The target is a stress-response A/B barrel domain-containing protein from Verrucomicrobiota, and the binder is a nanobody. Residues are counted from 1 along each chain as shown.

Target sequence: MIHNVYFWLKKEVTAEQRATFESELKLLPKISYLASGAVGKPAATEARPVTDHSFDYSLSLTFKTMAEHVFYQGDCPDHKRFVDKCKPLFEKVIVYDTEELA
Starting nanobody, the first reference: QVQLQESGGGLVQAGGSLRLSCAAAGRLSSIEAFGWFRQAPGKEREFVGTMFVKSEATYYADSVKGRFIISRDNAKNTVYLQMNSLKPEDTAVYYCAASRRLTFKAEKFQYWGQGTQVTVSS

Modelled complex:
Amino acid sequence: MIHNVYFWLKKEVTAEQRATFESELKLLPKISYLASGAVGKPAATEARPVTDHSFDYSLSLTFKTMAEHVFYQGDCPDHKRFVDKCKPLFEKVIVYDTEELA
Amino acid sequence: QVQLQESGGGLVQAGGSLRLSCAAAGRLSSIEAFGWFRQAPGKEREFVGTMFVKSEATYYADSVKGRFIISRDNAKNTVYLQMNSLKPEDTAVYYCAASRRLTFKAEKFQYWGQGTQVTVSS
Repeated sequence: MIHNVYFWLKKEVTAEQRATFESELKLLPKISYLASGAVGKPAATEARPVTDHSFDYSLSLTFKTMAEHVFYQGDCPDHKRFVDKCKPLFEKVIVYDTEELA
Repeated sequence: QVQLQESGGGLVQAGGSLRLSCAAAGRLSSIEAFGWFRQAPGKEREFVGTMFVKSEATYYADSVKGRFIISRDNAKNTVYLQMNSLKPEDTAVYYCAASRRLTFKAEKFQYWGQGTQVTVSS
């Protein structure tokens, strides 16, 4: 399953806090039990009606099993670290969890 | 009912290696994770690492990443902890544990071995 997350940071976030957010976000794809992972920011693609460049950062994590996603959300120390350090900086978060089409 | 038995502990010099074994027996079909924990005298039990049964993925404490490797022999129902580049601070009683769910938290593991002593001399 693929866990896709888009972050909008608060307006008052400082450059130092933004640097901290980026460094913590970059640790998540390194989690050992992931099938794959990536982090990003809005790419410089053409502005279209269906294109949303308004987010600040993105996270894409692919889990091998649903049980590993449950562990990530509930127990995983790497996830808890990210949430503890970064949640105060969130203005808005949108999650798109997807199951692979056979 | 699951029984776990550790073996392979002993005395080793700093920089050396040691492999622990955990023989598992009983009703293993409900087990989703195996874990290794350690406890030094006067300290709380510390998470070392876990192996997820279905995916065989592993997850380690920061203090042992890159030095310790968990593996499994499915035919023998045995989980191993390969410990490399050992340090005196690795001295502890090492426990094998099993859980019905993926977790790193000691209180969520239902089954425990009796422990095996590992001593790393400087």

Every structure and every effect on binding described here was computed, and nothing was measured.

Trial 1: F52W, Y59L and T103I, made together, probably impair binding, and by a large margin. In the reference, F52 and Y59 sit in CDR2 and T103 in CDR3. F52 lay against the target's Y33, E68 and F71. Y59 touched Y33, C76, P77 and D78, and hydrogen-bonded to D78 through both that residue's side chain and its backbone. T103 hydrogen-bonded to D75. No trustworthy pose came back for the variant, so its new contacts are unknown. Leucine and isoleucine cannot make the side-chain hydrogen bonds of tyrosine and threonine, which may be part of the cost. The reference stayed as it was.

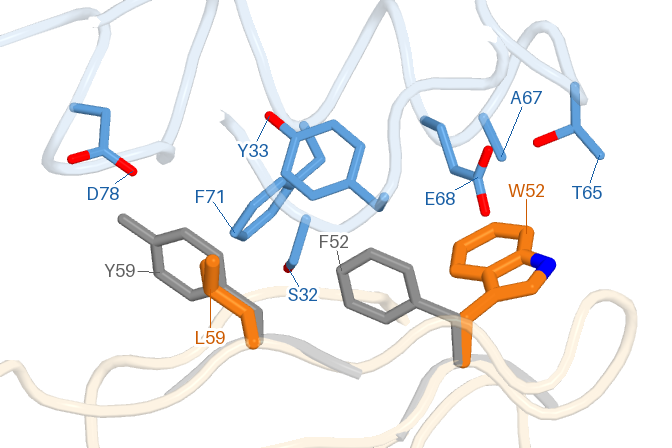
Close-up of F52W and Y59L laid onto the earlier design's pose, with the old side chains in gray, the new ones in orange and target residues including Y33, E68, F71 and D78 in blue. Each close-up shows one of several predicted models, with close polar atoms joined by dashes; a bond that most other predictions lack is treated as absent in the text.

Trial 2 took three CDR2 replacements. Change: S55Y, A57F and Y59R. Effect on the binder's predicted hold on the target: much looser. S55 had touched the target's K64 and hydrogen-bonded to E68, while the small A57 rested on Y33. Y59 had the contacts described above. The model could not place this variant reliably either. Two small residues became bulky aromatic ones, so crowding is a possible reason, but the three changes can't be separated. The reference was kept.

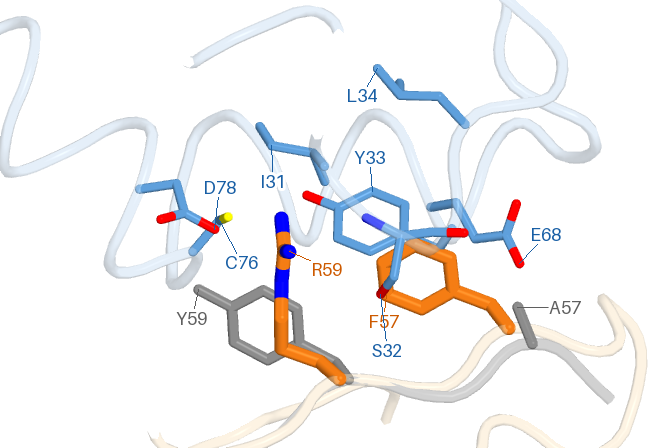
Close-up of A57F and Y59R laid onto the earlier design's pose, with target residues including Y33, E68, C76 and D78.

Trial 3 paired one replacement in CDR2 with one in CDR3. With F52D and K105T, the predicted hold of the binder on the target loosens badly. F52 had been in contact with Y33, E68 and F71, and K105 had formed a salt bridge with the target's D75. Threonine has no charge with which to keep that bridge, and aspartate puts a negative charge where a ring had sat near the acidic E68. Either could have hurt; with no dependable pose, the contacts don't say which. The reference did not change.

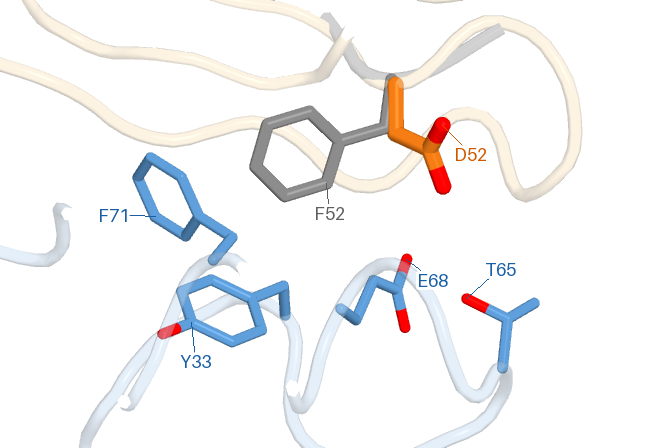
Close-up of F52D laid onto the earlier design's pose, with the target's Y33, T65, E68 and F71.

Trial 4 changed three hydrophobic residues at once. It seems that F52L, L102F and F104Y, when placed in the reference, are unfavorable to binding, a plain predicted loss rather than a drastic one. L102, in CDR3, had covered A67, E68 and F71, and F104, also in CDR3, had touched F71, D75 and P77. All three new side chains are still largely hydrophobic, so the general character of the surface was kept while its shapes changed. A poorer fit is a reasonable guess, but the pose was too uncertain to confirm it. The reference stood.

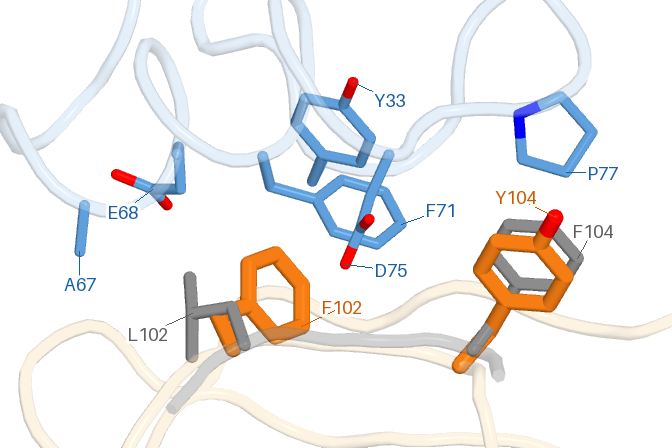
Close-up of L102F and F104Y, with the target's A67, E68, F71, D75 and P77 among the residues drawn.

Trial 5 repeated two of the replacements from trial 1, this time leaving F52 alone. Given Y59L and T103I, the variant is expected to fall far short of the reference in binding the target. So the pair was predicted to be costly even without F52W. Both replacements remove side chains that hydrogen-bonded to acidic target residues, Y59 to D78 and T103 to D75, which is a likely reason. How the loss divides between them is unknown, and again no firm pose emerged. The reference was retained.

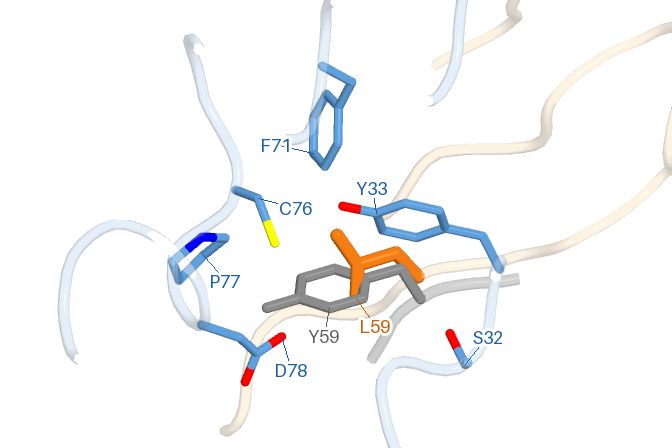
Close-up of Y59L, with target residues including Y33, F71, C76, P77 and D78.

Trial 6 was a single replacement in CDR3. F104D probably improves binding, by a large margin. That is surprising on charge alone, because D104 sat close to the target's D75, and two negative charges should repel. D104 still touched F71 and P77. Nearby, Y59 gained contact with F71, and the side chain of K105 now hydrogen-bonded to the backbone of D75. Those gains may have outweighed the repulsion, though the contacts don't settle it. This variant became the reference, with D104 carried forward.

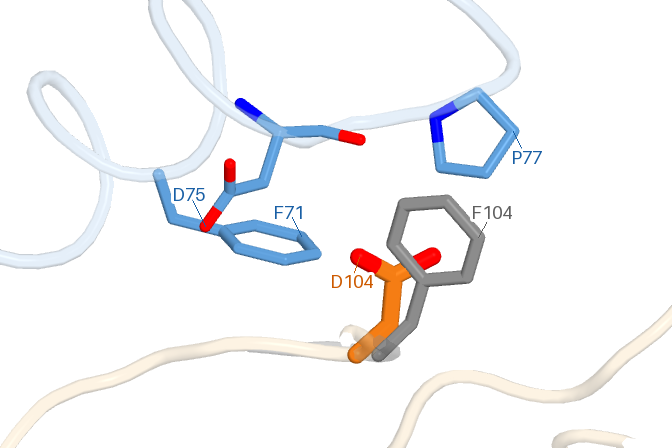
Close-up of F104D, with the target's F71, D75 and P77.

Trial 7 was a single replacement in CDR2. Change: F52M. Effect on the binder's predicted hold on the target: much looser. M52 touched the same three residues as F52 had, Y33, E68 and F71. K54 and S55 of the binder even picked up contacts with T65 and K64. The contact list therefore doesn't explain the loss. One inference is that the flat aromatic ring matters here in a way that a flexible, greasy chain doesn't reproduce. The reference remained the F104D design.

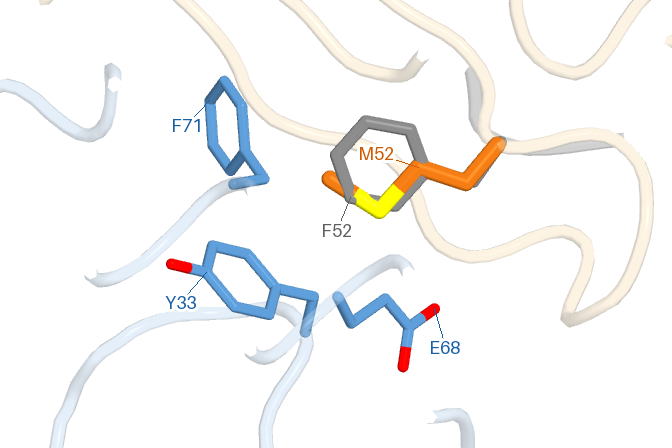
Close-up of F52M, with the target's Y33, E68 and F71.

Trial 8 combined replacements in CDR2 and CDR3. With Y59F, L102V and T103L, the predicted hold of the binder on the target loosens greatly. F59 kept the ring's contacts and added I31, but it lost both hydrogen bonds to D78, since phenylalanine lacks tyrosine's hydroxyl. V102 gave up A67, E68 and F71 for a slight touch on V70, and L103 made no lasting contact in place of the hydrogen bond to D75. The whole pose shifted and D104 left the target, so no one replacement can be blamed. The reference was unchanged.

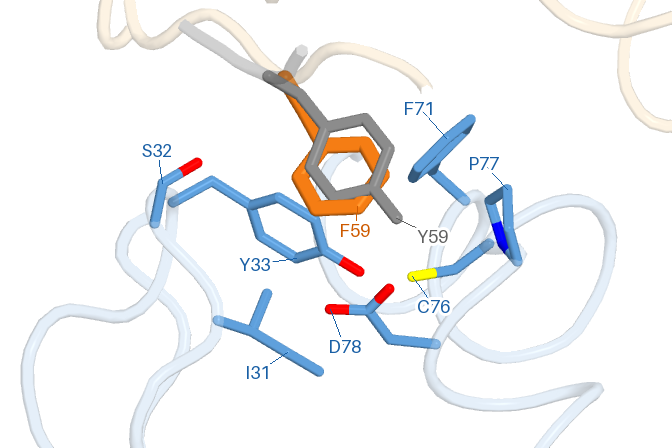
Close-up of Y59F, with target residues including I31, Y33, F71, C76, P77 and D78.

Trial 9 was a single replacement at the CDR2 position next to Y59. It seems that T58N, when placed in the reference, is inconsequential for binding, as far as the model can tell. T58 had hydrogen-bonded to the target's S32 through its own backbone, and N58 did the same. A contact made by the backbone depends less on the side chain, which probably explains the tolerance. S55 also regained contact with K64, with no visible benefit. T58 stayed in the reference.

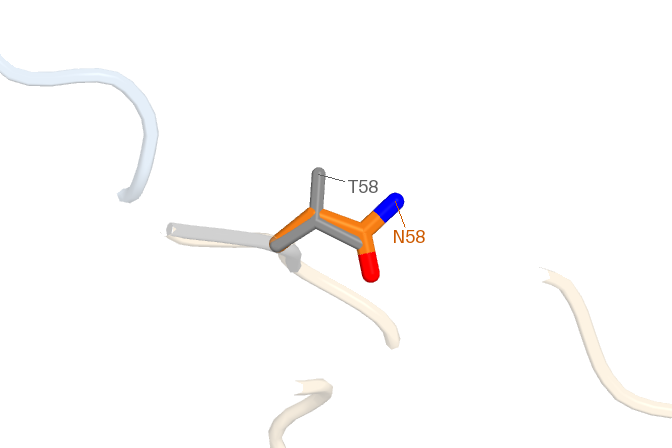
Close-up of T58N, with no target residue near enough to be drawn.

Trial 10 replaced two aromatic residues of CDR2. Given F52Y and Y59K, the variant is expected to fall far short of the reference in binding the target. F52Y is a mild change that keeps the ring and adds a hydroxyl. Y59K is more drastic: lysine's positive charge might have suited D78, but it has no ring to cover Y33, F71, C76 and P77. That makes Y59K the likelier culprit, although the pair was never split and the pose was unreliable. The reference was kept.

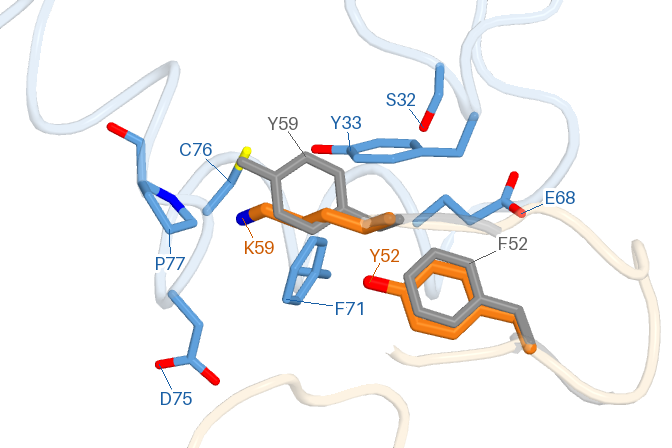
Close-up of F52Y and Y59K laid onto the earlier design's pose, with target residues including Y33, E68, F71, C76 and P77.

Trial 11 made one replacement in CDR1 and two in CDR3. S30D, D104T and K105T together probably improve binding, by a clear but not huge margin. Position 30 had no lasting contact with the target before or after. T104 kept F71 but lost P77, T105 only grazed D75 where K105 had hydrogen-bonded to its backbone, and Y59 lost F71. Fewer contacts don't explain a gain. Removing the negative charge of D104 from beside D75 is one plausible reason, but the three weren't tested apart. All three entered the reference.

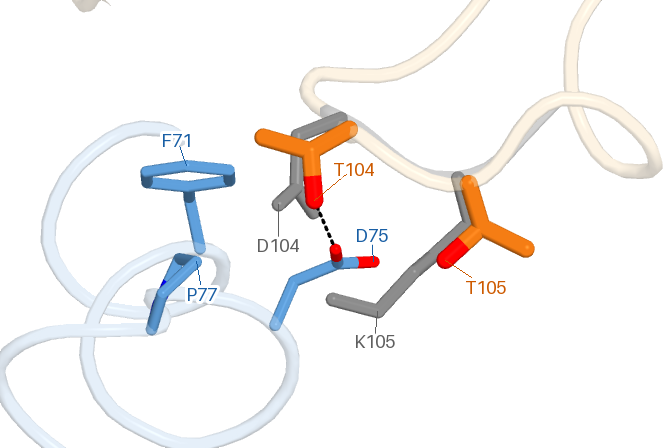
Close-up of D104T and K105T, with the target's F71, D75 and P77.

Trial 12 tested position 59 alone. Change: Y59V. Effect on the binder's predicted hold on the target: much looser. V59 still touched Y33, F71 and P77, but both hydrogen bonds to D78 were gone, as was contact with C76. New polar contacts appeared elsewhere, including a salt bridge from the binder's K65 to D78, while F52 and S55 lost E68 and K108 lost its salt bridge with D75. Valine is smaller than tyrosine and has no hydroxyl, which likely accounts for much of the loss. Y59 stayed.

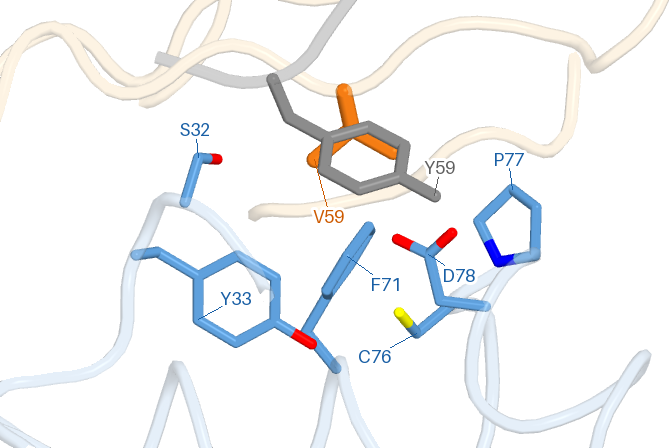
Close-up of Y59V, with target residues including Y33, F71, C76, P77 and D78.

Trial 13 paired a CDR2 replacement with one in CDR3 that restored the original lysine. With S55T and T105K, the predicted hold of the binder on the target tightens, again by a clear margin. T55 kept the hydrogen bond to E68 and added contact with K64. K105 lay against D75, where opposite charges should be welcome, though K108 lost its salt bridge with that same residue. Both replacements look sensible, but their shares can't be told apart. Both were carried into the new reference.

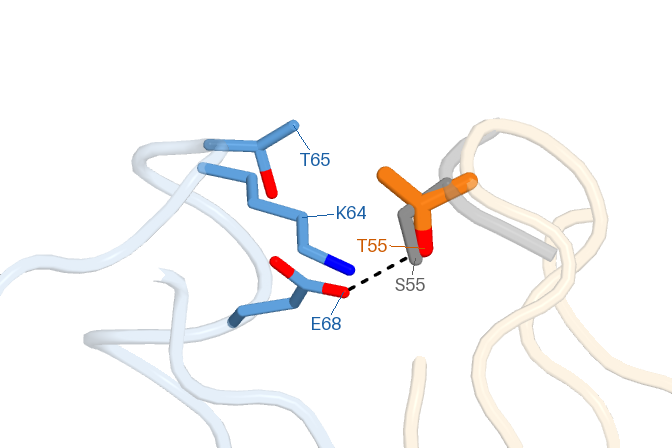
Close-up of S55T, with the target's K64, T65 and E68.

Trial 14 revisited position 55 on its own. It seems that T55N, when placed in the reference, is unfavorable to binding, a plain predicted loss. N55 kept the hydrogen bond to E68 but lost contact with K64, and the binder's D62 came near D78, setting two negative charges close together. Threonine's methyl group, which asparagine lacks, may help it rest on K64. T55 stayed in the reference.

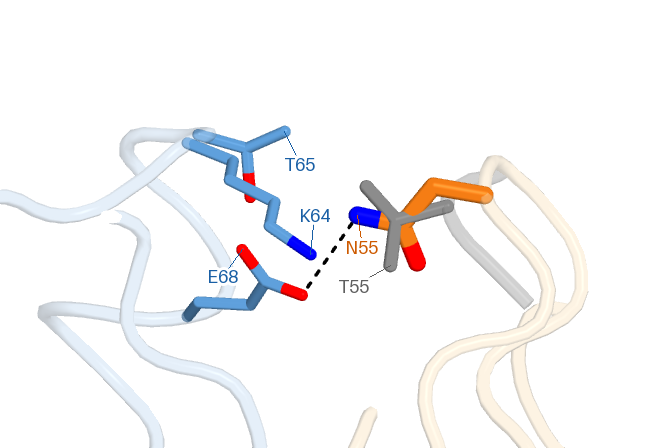
Close-up of T55N, with the target's K64, T65 and E68.

Trial 15 replaced two CDR3 residues. Given L102R and T104M, the variant is expected to fall far short of the reference in binding the target. L102 had covered A67, E68 and F71. T104 had touched F71 and hydrogen-bonded to D75 through both its backbone and its side chain. Methionine cannot make that side-chain hydrogen bond, and arginine brings a charge to a partly greasy patch. Either may have hurt, and no solid pose was available to decide. The reference held.

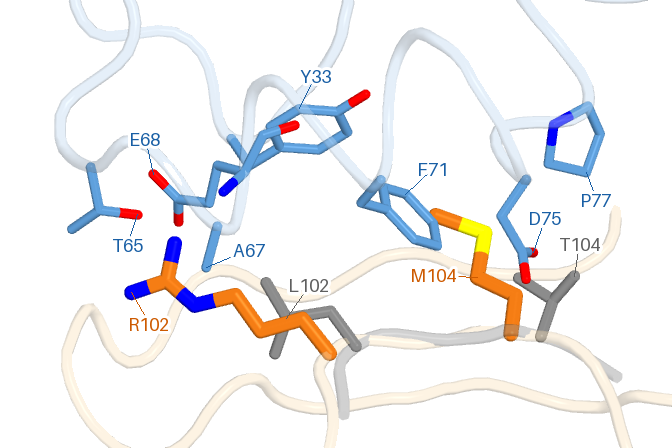
Close-up of L102R and T104M laid onto the earlier design's pose, with target residues including A67, E68, F71, D75 and P77.

Trial 16 replaced one residue in each of CDR2 and CDR3. Y59A and L102D probably impair binding, severely. Alanine is too small to span Y33, C76, P77 and D78 and cannot form the side-chain hydrogen bonds to D78. Aspartate swaps a greasy contact for a negative charge beside E68. Both are plausible causes, but they came together and without a reliable pose. The reference did not move.

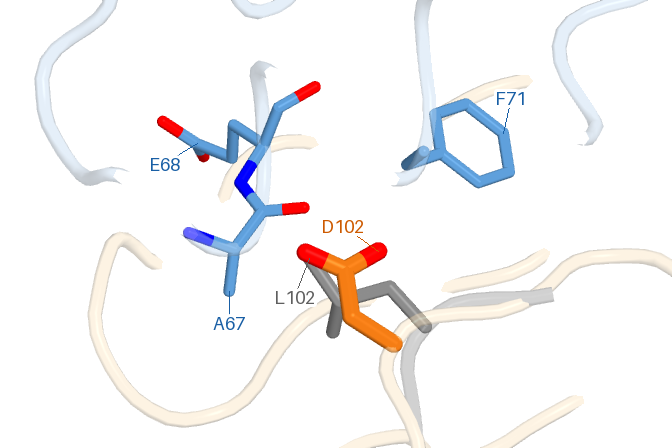
Close-up of L102D laid onto the earlier design's pose, with the target's A67, E68 and F71.

The overall best was therefore the design from trial 13, predicted to bind far better than the start. It differs from the start by S30D, S55T and F104T, with K105 back in place.

Final nanobody: QVQLQESGGGLVQAGGSLRLSCAAAGRLSDIEAFGWFRQAPGKEREFVGTMFVKTEATYYADSVKGRFIISRDNAKNTVYLQMNSLKPEDTAVYYCAASRRLTTKAEKFQYWGQGTQVTVSS

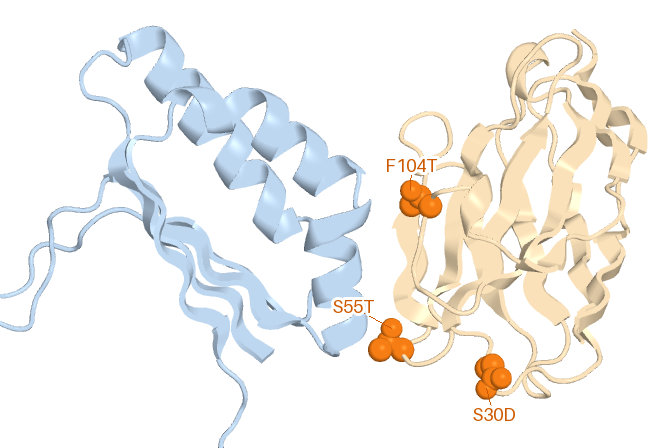
The whole final complex, with the target in pale blue, the binder in pale orange and the side chains that differ from the start as orange spheres.

What the predictions favor against this target is an aromatic and greasy core with polar contacts around it. Position 59 has the clearest case: tyrosine covers Y33, C76 and P77 and hydrogen-bonds to D78, and every replacement tried there came with a large predicted loss, including valine on its own. At 52, keep phenylalanine; methionine alone was costly, while tyrosine and tryptophan were only tried alongside other changes. Leucine at 102 suits A67, E68 and F71, and threonine at 103 suits D75, but neither was ever changed alone, so that advice is softer.

At 104, the predictions favor a small polar residue over the original phenylalanine. Aspartate alone was a large gain, and threonine, which avoids placing a negative charge near D75, arrived within a further gain. At 55, threonine fits K64 and E68 better than asparagine does. Lysine at 105 makes sense opposite D75, yet one gain came in a set that removed it, so its value is uncertain. Position 58 tolerated asparagine, since its contact with S32 comes from the backbone. S30D touched nothing, and its contribution is unknown. Above all, avoid trimming Y59, and be wary of adding negative charge near E68, D75 and D78, remembering that D104 was an exception.